A phenylalanine on a helix of endoribonuclease YbeY, from candidate-phyla bacteria, stands out in the site where an 87-residue minibinder is modelled, among neighbouring hydrophobic side chains and near a strand available for backbone pairing. Structures and outcomes here are computed rather than measured, with every effect on binding judged from how a predicted interface scores.

Target sequence: MKVNIFNQSDYASVDKKRINSLIRKVVKGEGFQLANLNIVITDNNYLKKLNKMFFKKNRPTNVISFNMDEVCEIYVSRDKVKDTKDLYYYIIHGLLHIIGYDHRNKEEVKIMENKCLKYLEYIK

Starting binder: MSKKEKLKKAVESMVEEVEEVAKSPKIQFPPNSPVQQLISLLEKIRKYKKKKNDDDDDDDDDDGNEIIRELREQAIKLLEKMSLKAV

Here is the predicted structure of the unmutated complex.
């Protein structure tokens, strides 16, 4: 598994080794196979443009996940990150979507939230 | 509407929006990024449509242009492989 992390923001607290460790923990914990993952840390302006183009929604979003066969990508807004815990939360959340979790009803929301908190405890 | 027709309409709609995405400040993206490959294809379609309209006043639709058709088919194929989620 290859993980590439691109920080396009002025957010200086990006620990790529820790993010890589977190991603590998989640993938192993879920028994998921992933060849390539790209993480792009960007801003609200860029995510708003992507959200409009791909989803026809004219508003910013926290994270967008793109799942493809060989390469998956997660775009995260730095503007939604108050501290490094928020960054890790959005990365985990995006990764769980790639794995196949969703939040269409209350039960799915609870499962996804519990998994986010579980993996956040690992990295703290 | 068929899945192919939905994808064709989605590509056409994205071409109308891609200029704002492509104008983003100088930003480094993953070289193997399928999202950036799609954006590049859409921007090429937009530019070829603009160049064709500037060079010739023929009102024939752009679907007849072989280059635009090939770029659209590549974009459709790439988009078909994607599954997307926004939160």
């Amino acid at each position: 598994m290859k993980v590439n992390i691109f920080n396009q923001s002025d957010y200086a607290s990006v620990d790529k080794k820790r993010i890589n460790s977190l991603i590998r923990k989640v993938v192993k914990g879920e028994g998921f196979q992933l060849a390539n993952l790209n993480i792009v840390i960007t801003d609200n302006n860029y995510l708003k443009k992507l959200n409009k183009m791909f989803f026809k929604k004219n508003r910013p979003t926290n994270v967008i996940s793109f799942n493809m066969d060989e390469v998956c990508e997660i775009y995260v807004s730095r503007d939604k990150v108050k501290d490094t815990k928020d960054l890790y939360y959005y990365i985990i959340h995006g990764l769980l979507h790639i794995i196949g979790y969703d939040h269409r009803n209350k039960e799915e929301v609870k499962i996804m939230e519990n998994k986010c908190l579980k993996y956040l405890e690992y990295i703290k | 509407m068929s899945k192919k027709e939905k994808l064709k309409k989605a590509v056409e709609s994205m071409v109308e929006e891609v200029e704002e995405v492509a104008k983003s400040p100088k930003i480094q993206f993953p070289p193997n990024s399928p999202v950036q490959q799609l954006i590049s294809l859409l921007e090429k379609i937009r530019k070829y449509k603009k160049k064709k309209n500037d060079d010739d006043d023929d009102d024939d639709d752009d679907d007849g242009n072989e280059i635009i058709r090939e770029l659209r088919e590549q974009a459709i194929k790439l988009l078909e492989k994607m599954s997307l989620k926004a939160v």

Each variant is built on the reference, the best design so far, and compared with it. Edits always refer to the binder.

Q: What do p.Glu17Asp, p.Gln28Glu and p.Lys85Tyr do to the starting design?

A: Predicted affinity is higher, and this variant becomes the reference. In the binder's first helix, Asp17 takes its salt bridge from target Lys52 to Lys56, while loop residue 28 keeps its backbone hydrogen bond to target Gln8. On the binder's strand, Tyr85 gives up a salt bridge to target Asp102 but lies against Ser65 as well as His97. The broader packing may help, though no edit is tested alone.

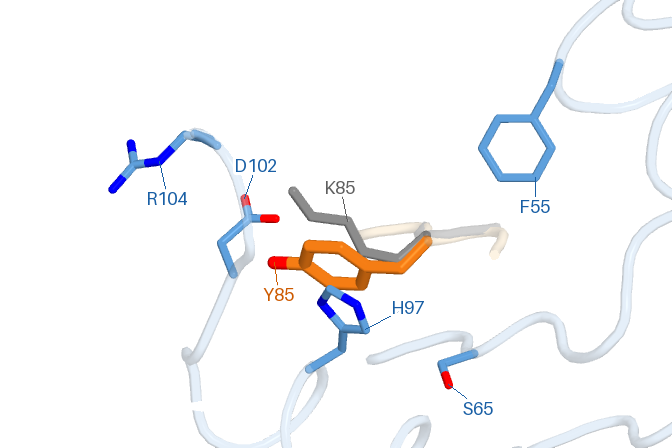
The p.Lys85Tyr edit, old side chain gray and new orange, with target Ser65, His97 and Asp102 in blue. The close-ups each come from a single predicted structure, whose polar contacts are dashed; only those that persist from model to model count as bonds in the text.

Q: How do p.Ser13Gly, p.Glu20Phe and p.Lys81Tyr fare?

A: The variant scores below the reference. Gly13 loses the side-chain hydrogen bond to target Lys56, and Phe20 no longer rests against target Lys49. Binder position 81 stays peripheral. Glycine's flexibility may also unsettle the first helix.

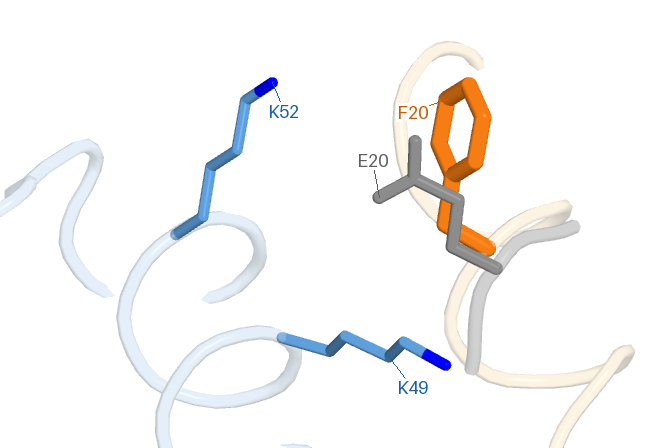
The p.Glu20Phe edit beside target Lys49 and Lys52.

Q: What follows from p.Met14Asn, p.Ser33Thr and p.Gln36Val?

A: They are predicted to weaken binding sharply. Asn14 trades contact with target Phe54 for a hydrogen bond to Lys56, plausibly a poor exchange on a hydrophobic patch. Val36, in the second helix, cannot hydrogen-bond to target Tyr46 and Tyr75 as glutamine does. Thr33 keeps the bond to target Glu73.

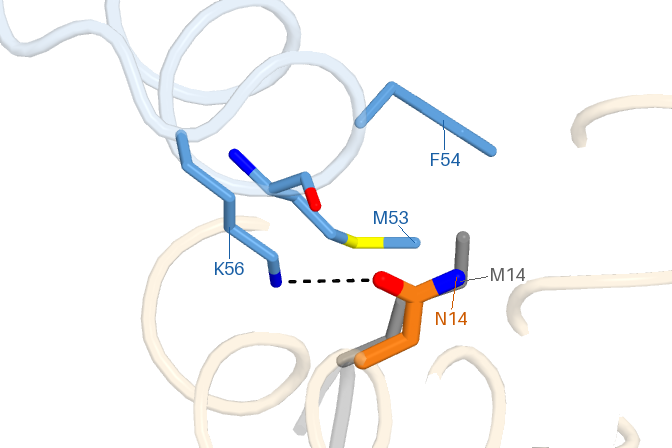
The p.Met14Asn edit with target Met53, Phe54 and Lys56.

Q: What about p.Asp17Asn, p.Glu28Asp, p.Asn32Thr and p.Leu38Val?

A: The modelled interaction gets weaker. Neutral Asn17 forfeits the salt bridge to target Lys56, and the loop edits at 28 and 32 lose hydrogen bonds to target Gln8 and Asn38. Val38 still meets target Phe54, so the polar losses are a likely explanation.

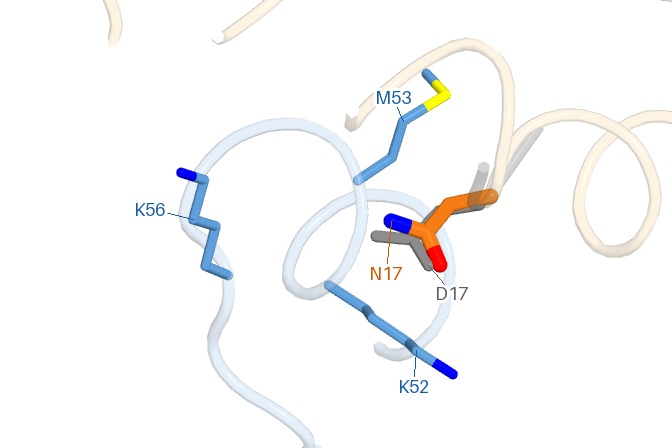
The p.Asp17Asn edit with target Lys52, Met53 and Lys56.

Q: How do p.Glu28Leu, p.Gln36Arg, p.Met82Phe and p.Ala86Tyr affect the design?

A: The set is expected to reduce affinity. Phe82 adds contact with target Phe54 and Phe66, and Tyr86 reaches target Lys57. However, binder positions 28 and 36 lose their hydrogen bonds, and backbone bonds to target Glu73 and Asn62 disappear. Extra aromatic surface apparently fails to compensate.

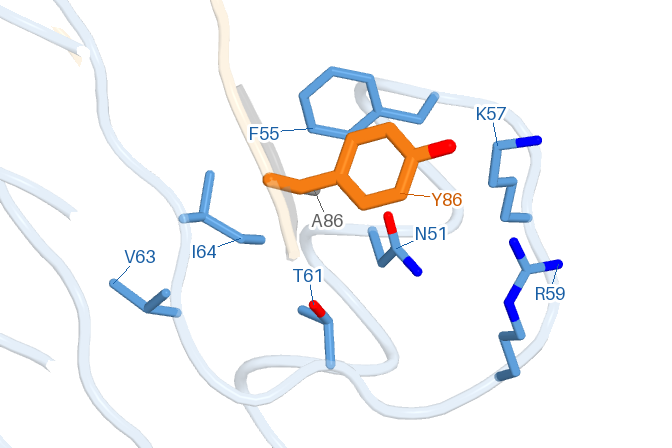
The p.Ala86Tyr edit near target Phe55 and Lys57.

Q: What happens with p.Asp17Ile, p.Lys26Gly, p.Pro34Ile and p.Lys81Leu?

A: This variant scores far below the reference, and its placement is too uncertain to read contacts. In the reference, Asp17 and Lys26 pair with target Lys56 and Asp43, while Pro34 sits against target Met68, Val71 and Glu73. Removing both charges and a rigid proline may undermine docking.

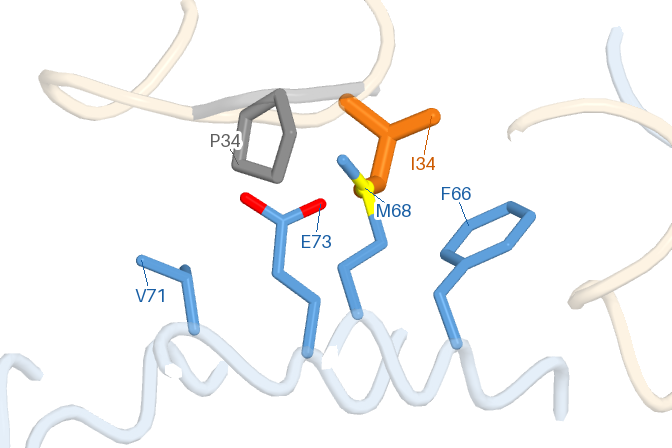
The p.Pro34Ile edit with target Met68, Val71 and Glu73.

Q: Where do p.Met14Ala, p.Ser83Thr and p.Val87Ser leave the design?

A: Predicted affinity is lower. Ala14 falls short of target Phe54, and terminal Ser87 replaces packing against target Val63 and His93 with hydrogen bonds to His93 and His97. Thr83 preserves backbone pairing with target Asn67. Lost hydrophobic contact is a plausible cost.

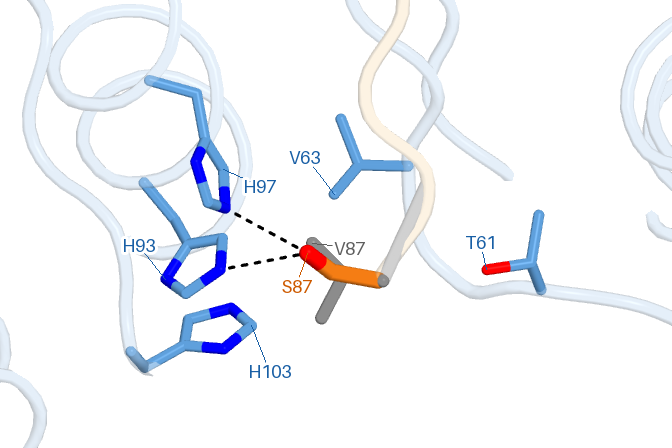
The p.Val87Ser edit among target Val63, His93 and His97.

Q: What is the effect of p.Asp17Ser, p.Leu38Arg, p.Ile39Ser and p.Leu78Pro?

A: The modelled interaction gets much weaker, with no reliable bound arrangement. The reference's Leu38, Ile39 and Leu78 cover target Phe54, Met53 and Met68, respectively. Polar replacements probably suit these greasy surfaces poorly, and proline may distort the binder's fourth helix.

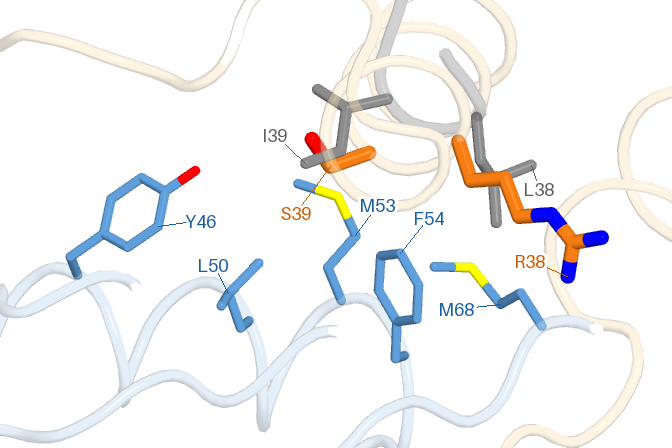
The p.Ile39Ser and p.Leu38Arg edits near target Met53 and Phe54.

Q: How do p.Val18Gly, p.Val21Ala, p.Leu38Trp and p.Leu78Gln compare?

A: They are expected to reduce affinity greatly. Gly18 and Ala21 only graze the target helix around Met53, where the valines fit closely, and Gln78 lets go of target Met68. Trp38 spans target Met53 and Phe54, but seemingly cannot replace the missing packing.

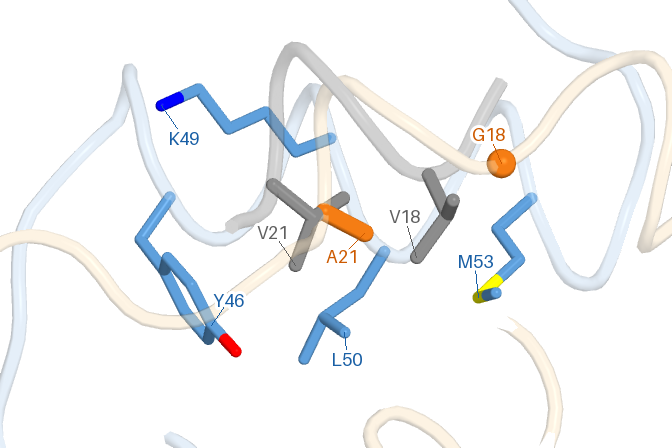
The p.Val21Ala and p.Val18Gly edits facing target Tyr46, Lys49, Leu50 and Met53.

Q: What comes of p.Lys26Arg, p.Pro30Ser, p.Asn32Leu and p.Leu38Glu?

A: The variant scores below the reference. Arg26 loses the salt bridge to target Asp43, Ser30 leaves target Phe6, Asn38 and Val40, and Leu32 drops a hydrogen bond to target Asn38. Binder Phe29 also sheds contacts, suggesting a loosened loop. Glu38 still touches target Phe54, putting charge beside its ring.

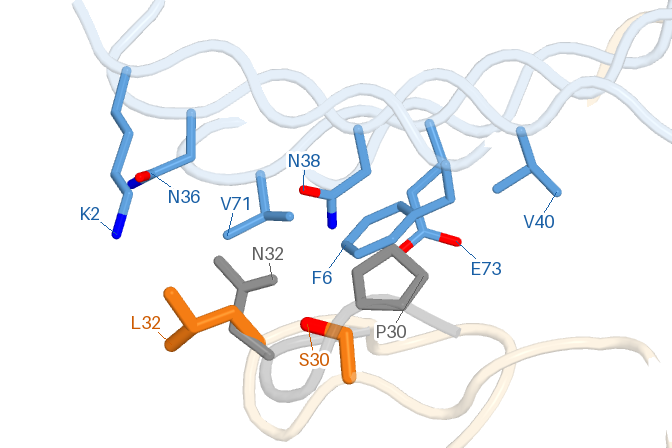
The p.Pro30Ser and p.Asn32Leu edits with target Phe6, Asn38 and Val40.

Q: What about p.Val18Phe, p.Val21Ala, p.Pro34Val and p.Ala86Tyr?

A: Predicted affinity is much lower. Neither bulky Phe18 nor small Ala21 settles against the target helix, suggesting that fit matters more than size. Val34 loses packing with target Val71 and Glu73, and Tyr86 this time leaves target Phe55.

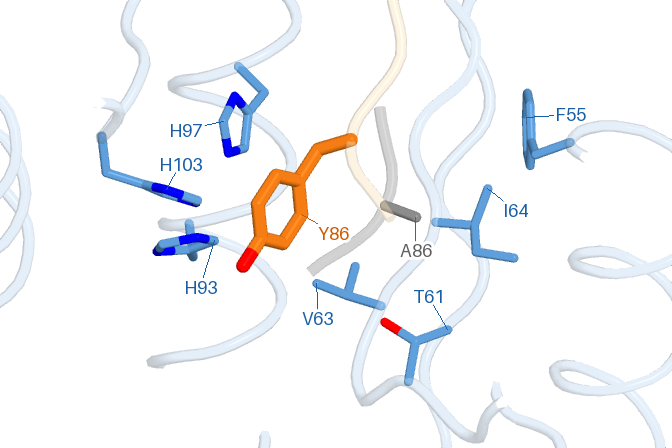
The p.Ala86Tyr edit with target Phe55, Val63 and His97.

Q: How do p.Ser40Asp, p.Glu80Asp, p.Ala86Pro and p.Val87Asn fare?

A: They are predicted to strengthen binding, and all carry forward into the reference. Pro86 retains contact with target Phe55 and may stiffen the binder's tail. Asn87 keeps backbone pairing with target Val63, loses valine's packing, and exchanges backbone bonds to target Thr61 and Asn62 for ones to His97 and His103. Neither aspartate touches the target consistently, and individual contributions remain unresolved.

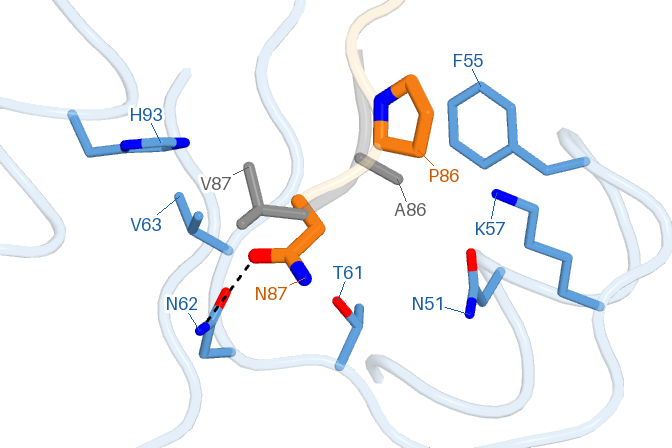
The p.Val87Asn and p.Ala86Pro edits near target Phe55, Val63 and His93.

Q: What follows from p.Pro30Ala, p.Gln36Lys and p.Arg46Tyr?

A: Predicted affinity is about the same, so the reference stays. Ala30 keeps target Phe6 and Asn38 but loses Val40, and binder position 46 remains off the interface. Lys36 loses the hydrogen bonds to target Tyr46 and Tyr75, which suggests they are dispensable.

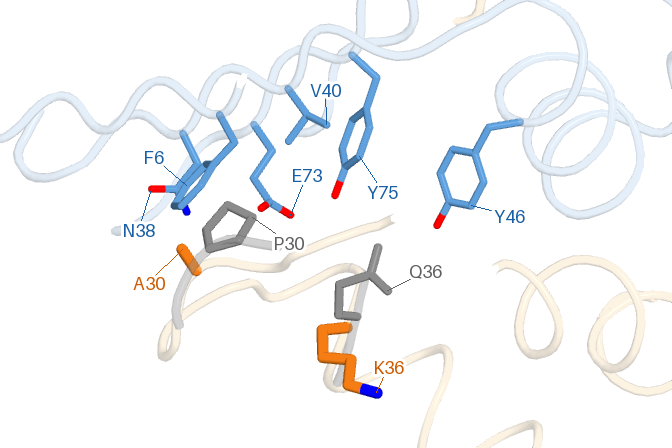
The p.Pro30Ala and p.Gln36Lys edits with target Phe6, Asn38, Tyr46 and Tyr75.

Q: What do p.Val18Ile, p.Phe29Leu, p.Leu84Lys and p.Pro86Ala do?

A: The modelled interaction gets weaker. Leu29 retains target Val40 but misses Gln8, Tyr46 and Tyr75. Lys84 brings a charge to target Phe54, Phe55 and Phe66. Either could be costly, whereas Ile18 and Ala86 keep their positions' partners.

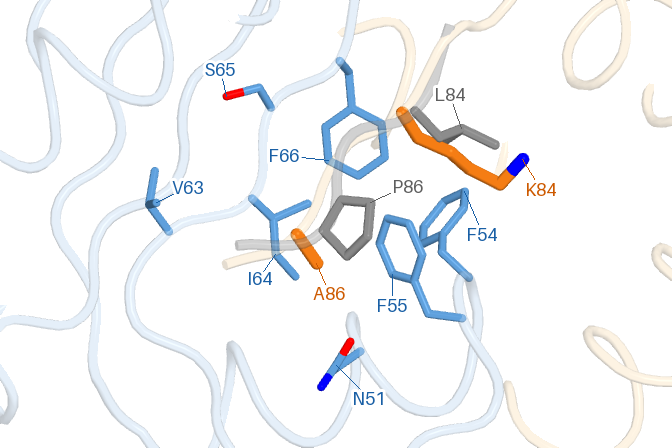
The p.Leu84Lys and p.Pro86Ala edits beside target Phe54, Phe55 and Phe66.

Q: What happens with p.Phe29Trp, p.Pro34Ile, p.Met82Leu and p.Asn87Tyr?

A: The variant scores below the reference. Trp29 keeps the same partners, Leu82 adds target Phe66, and Ile34 loses target Glu73. Tyr87 lies against target His93 and His103, its backbone bonds shifting from the histidines back to Thr61 and Asn62. These mixed changes do not clearly explain the result.

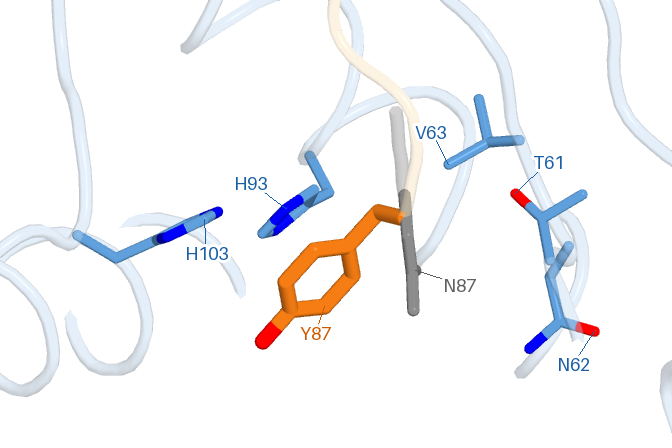
The p.Asn87Tyr edit with target Thr61, Asn62, His93 and His103.

Q: How do p.Met14Ile, p.Glu20Phe, p.Gln36Asp and p.Ile39Lys affect the design?

A: They are predicted to weaken binding severely, and the binder cannot be placed with confidence. Reshaping Met14, which covers target Met53 and Phe54, while adding charges near that hydrophobic helix may be responsible.

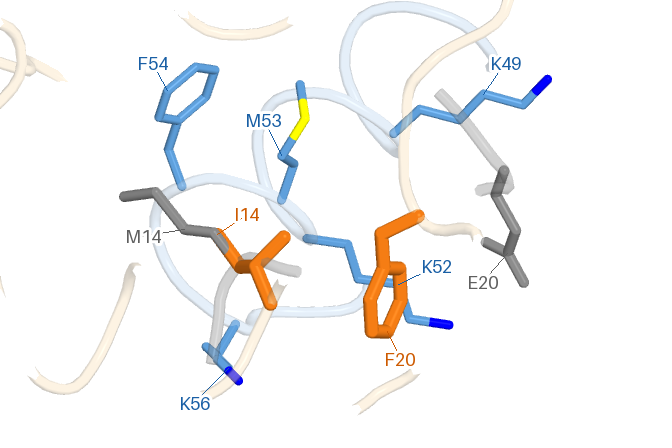
The p.Met14Ile and p.Glu20Phe edits with target Lys49, Met53 and Phe54.

The best design overall combines p.Glu17Asp, p.Gln28Glu, p.Ser40Asp, p.Glu80Asp, p.Lys85Tyr, p.Ala86Pro and p.Val87Asn. It scores above the start, with a confidently predicted interface.

Final binder: MSKKEKLKKAVESMVEDVEEVAKSPKIEFPPNSPVQQLIDLLEKIRKYKKKKNDDDDDDDDDDGNEIIRELREQAIKLLDKMSLYPN

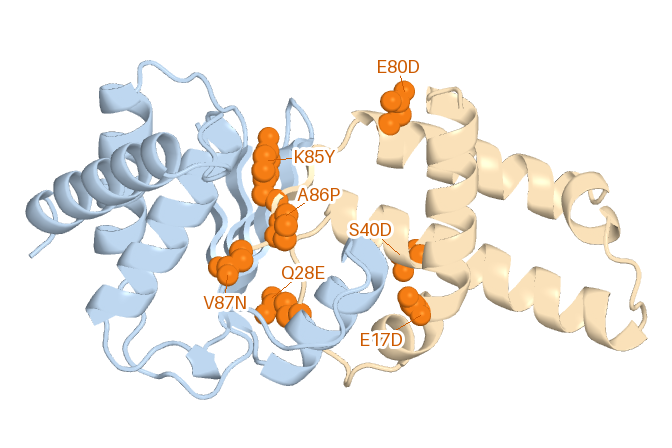
The final complex, target pale blue and binder pale orange, with side chains that differ from the start as orange spheres.

Although grouped edits limit certainty about single positions, the predictions favor well-fitted hydrophobic cover for the target helix bearing Met53 and Phe54, supplied by binder Met14, Val18, Val21 and Leu38. Beside it, they favor Ser13 and acidic Asp17 facing target Lys56. The binder's loop and second helix do best with aromatic Phe29, a compact nonpolar residue at 30, and Pro34. Its strand should pair with the target backbone, presenting Leu84 to the phenylalanines and ending in Tyr85, Pro86 and Asn87. The predictions argue against shrinking the first helix's hydrophobic side chains, placing charge against target Phe54, or stripping several polar contacts at once, even in return for added aromatic bulk.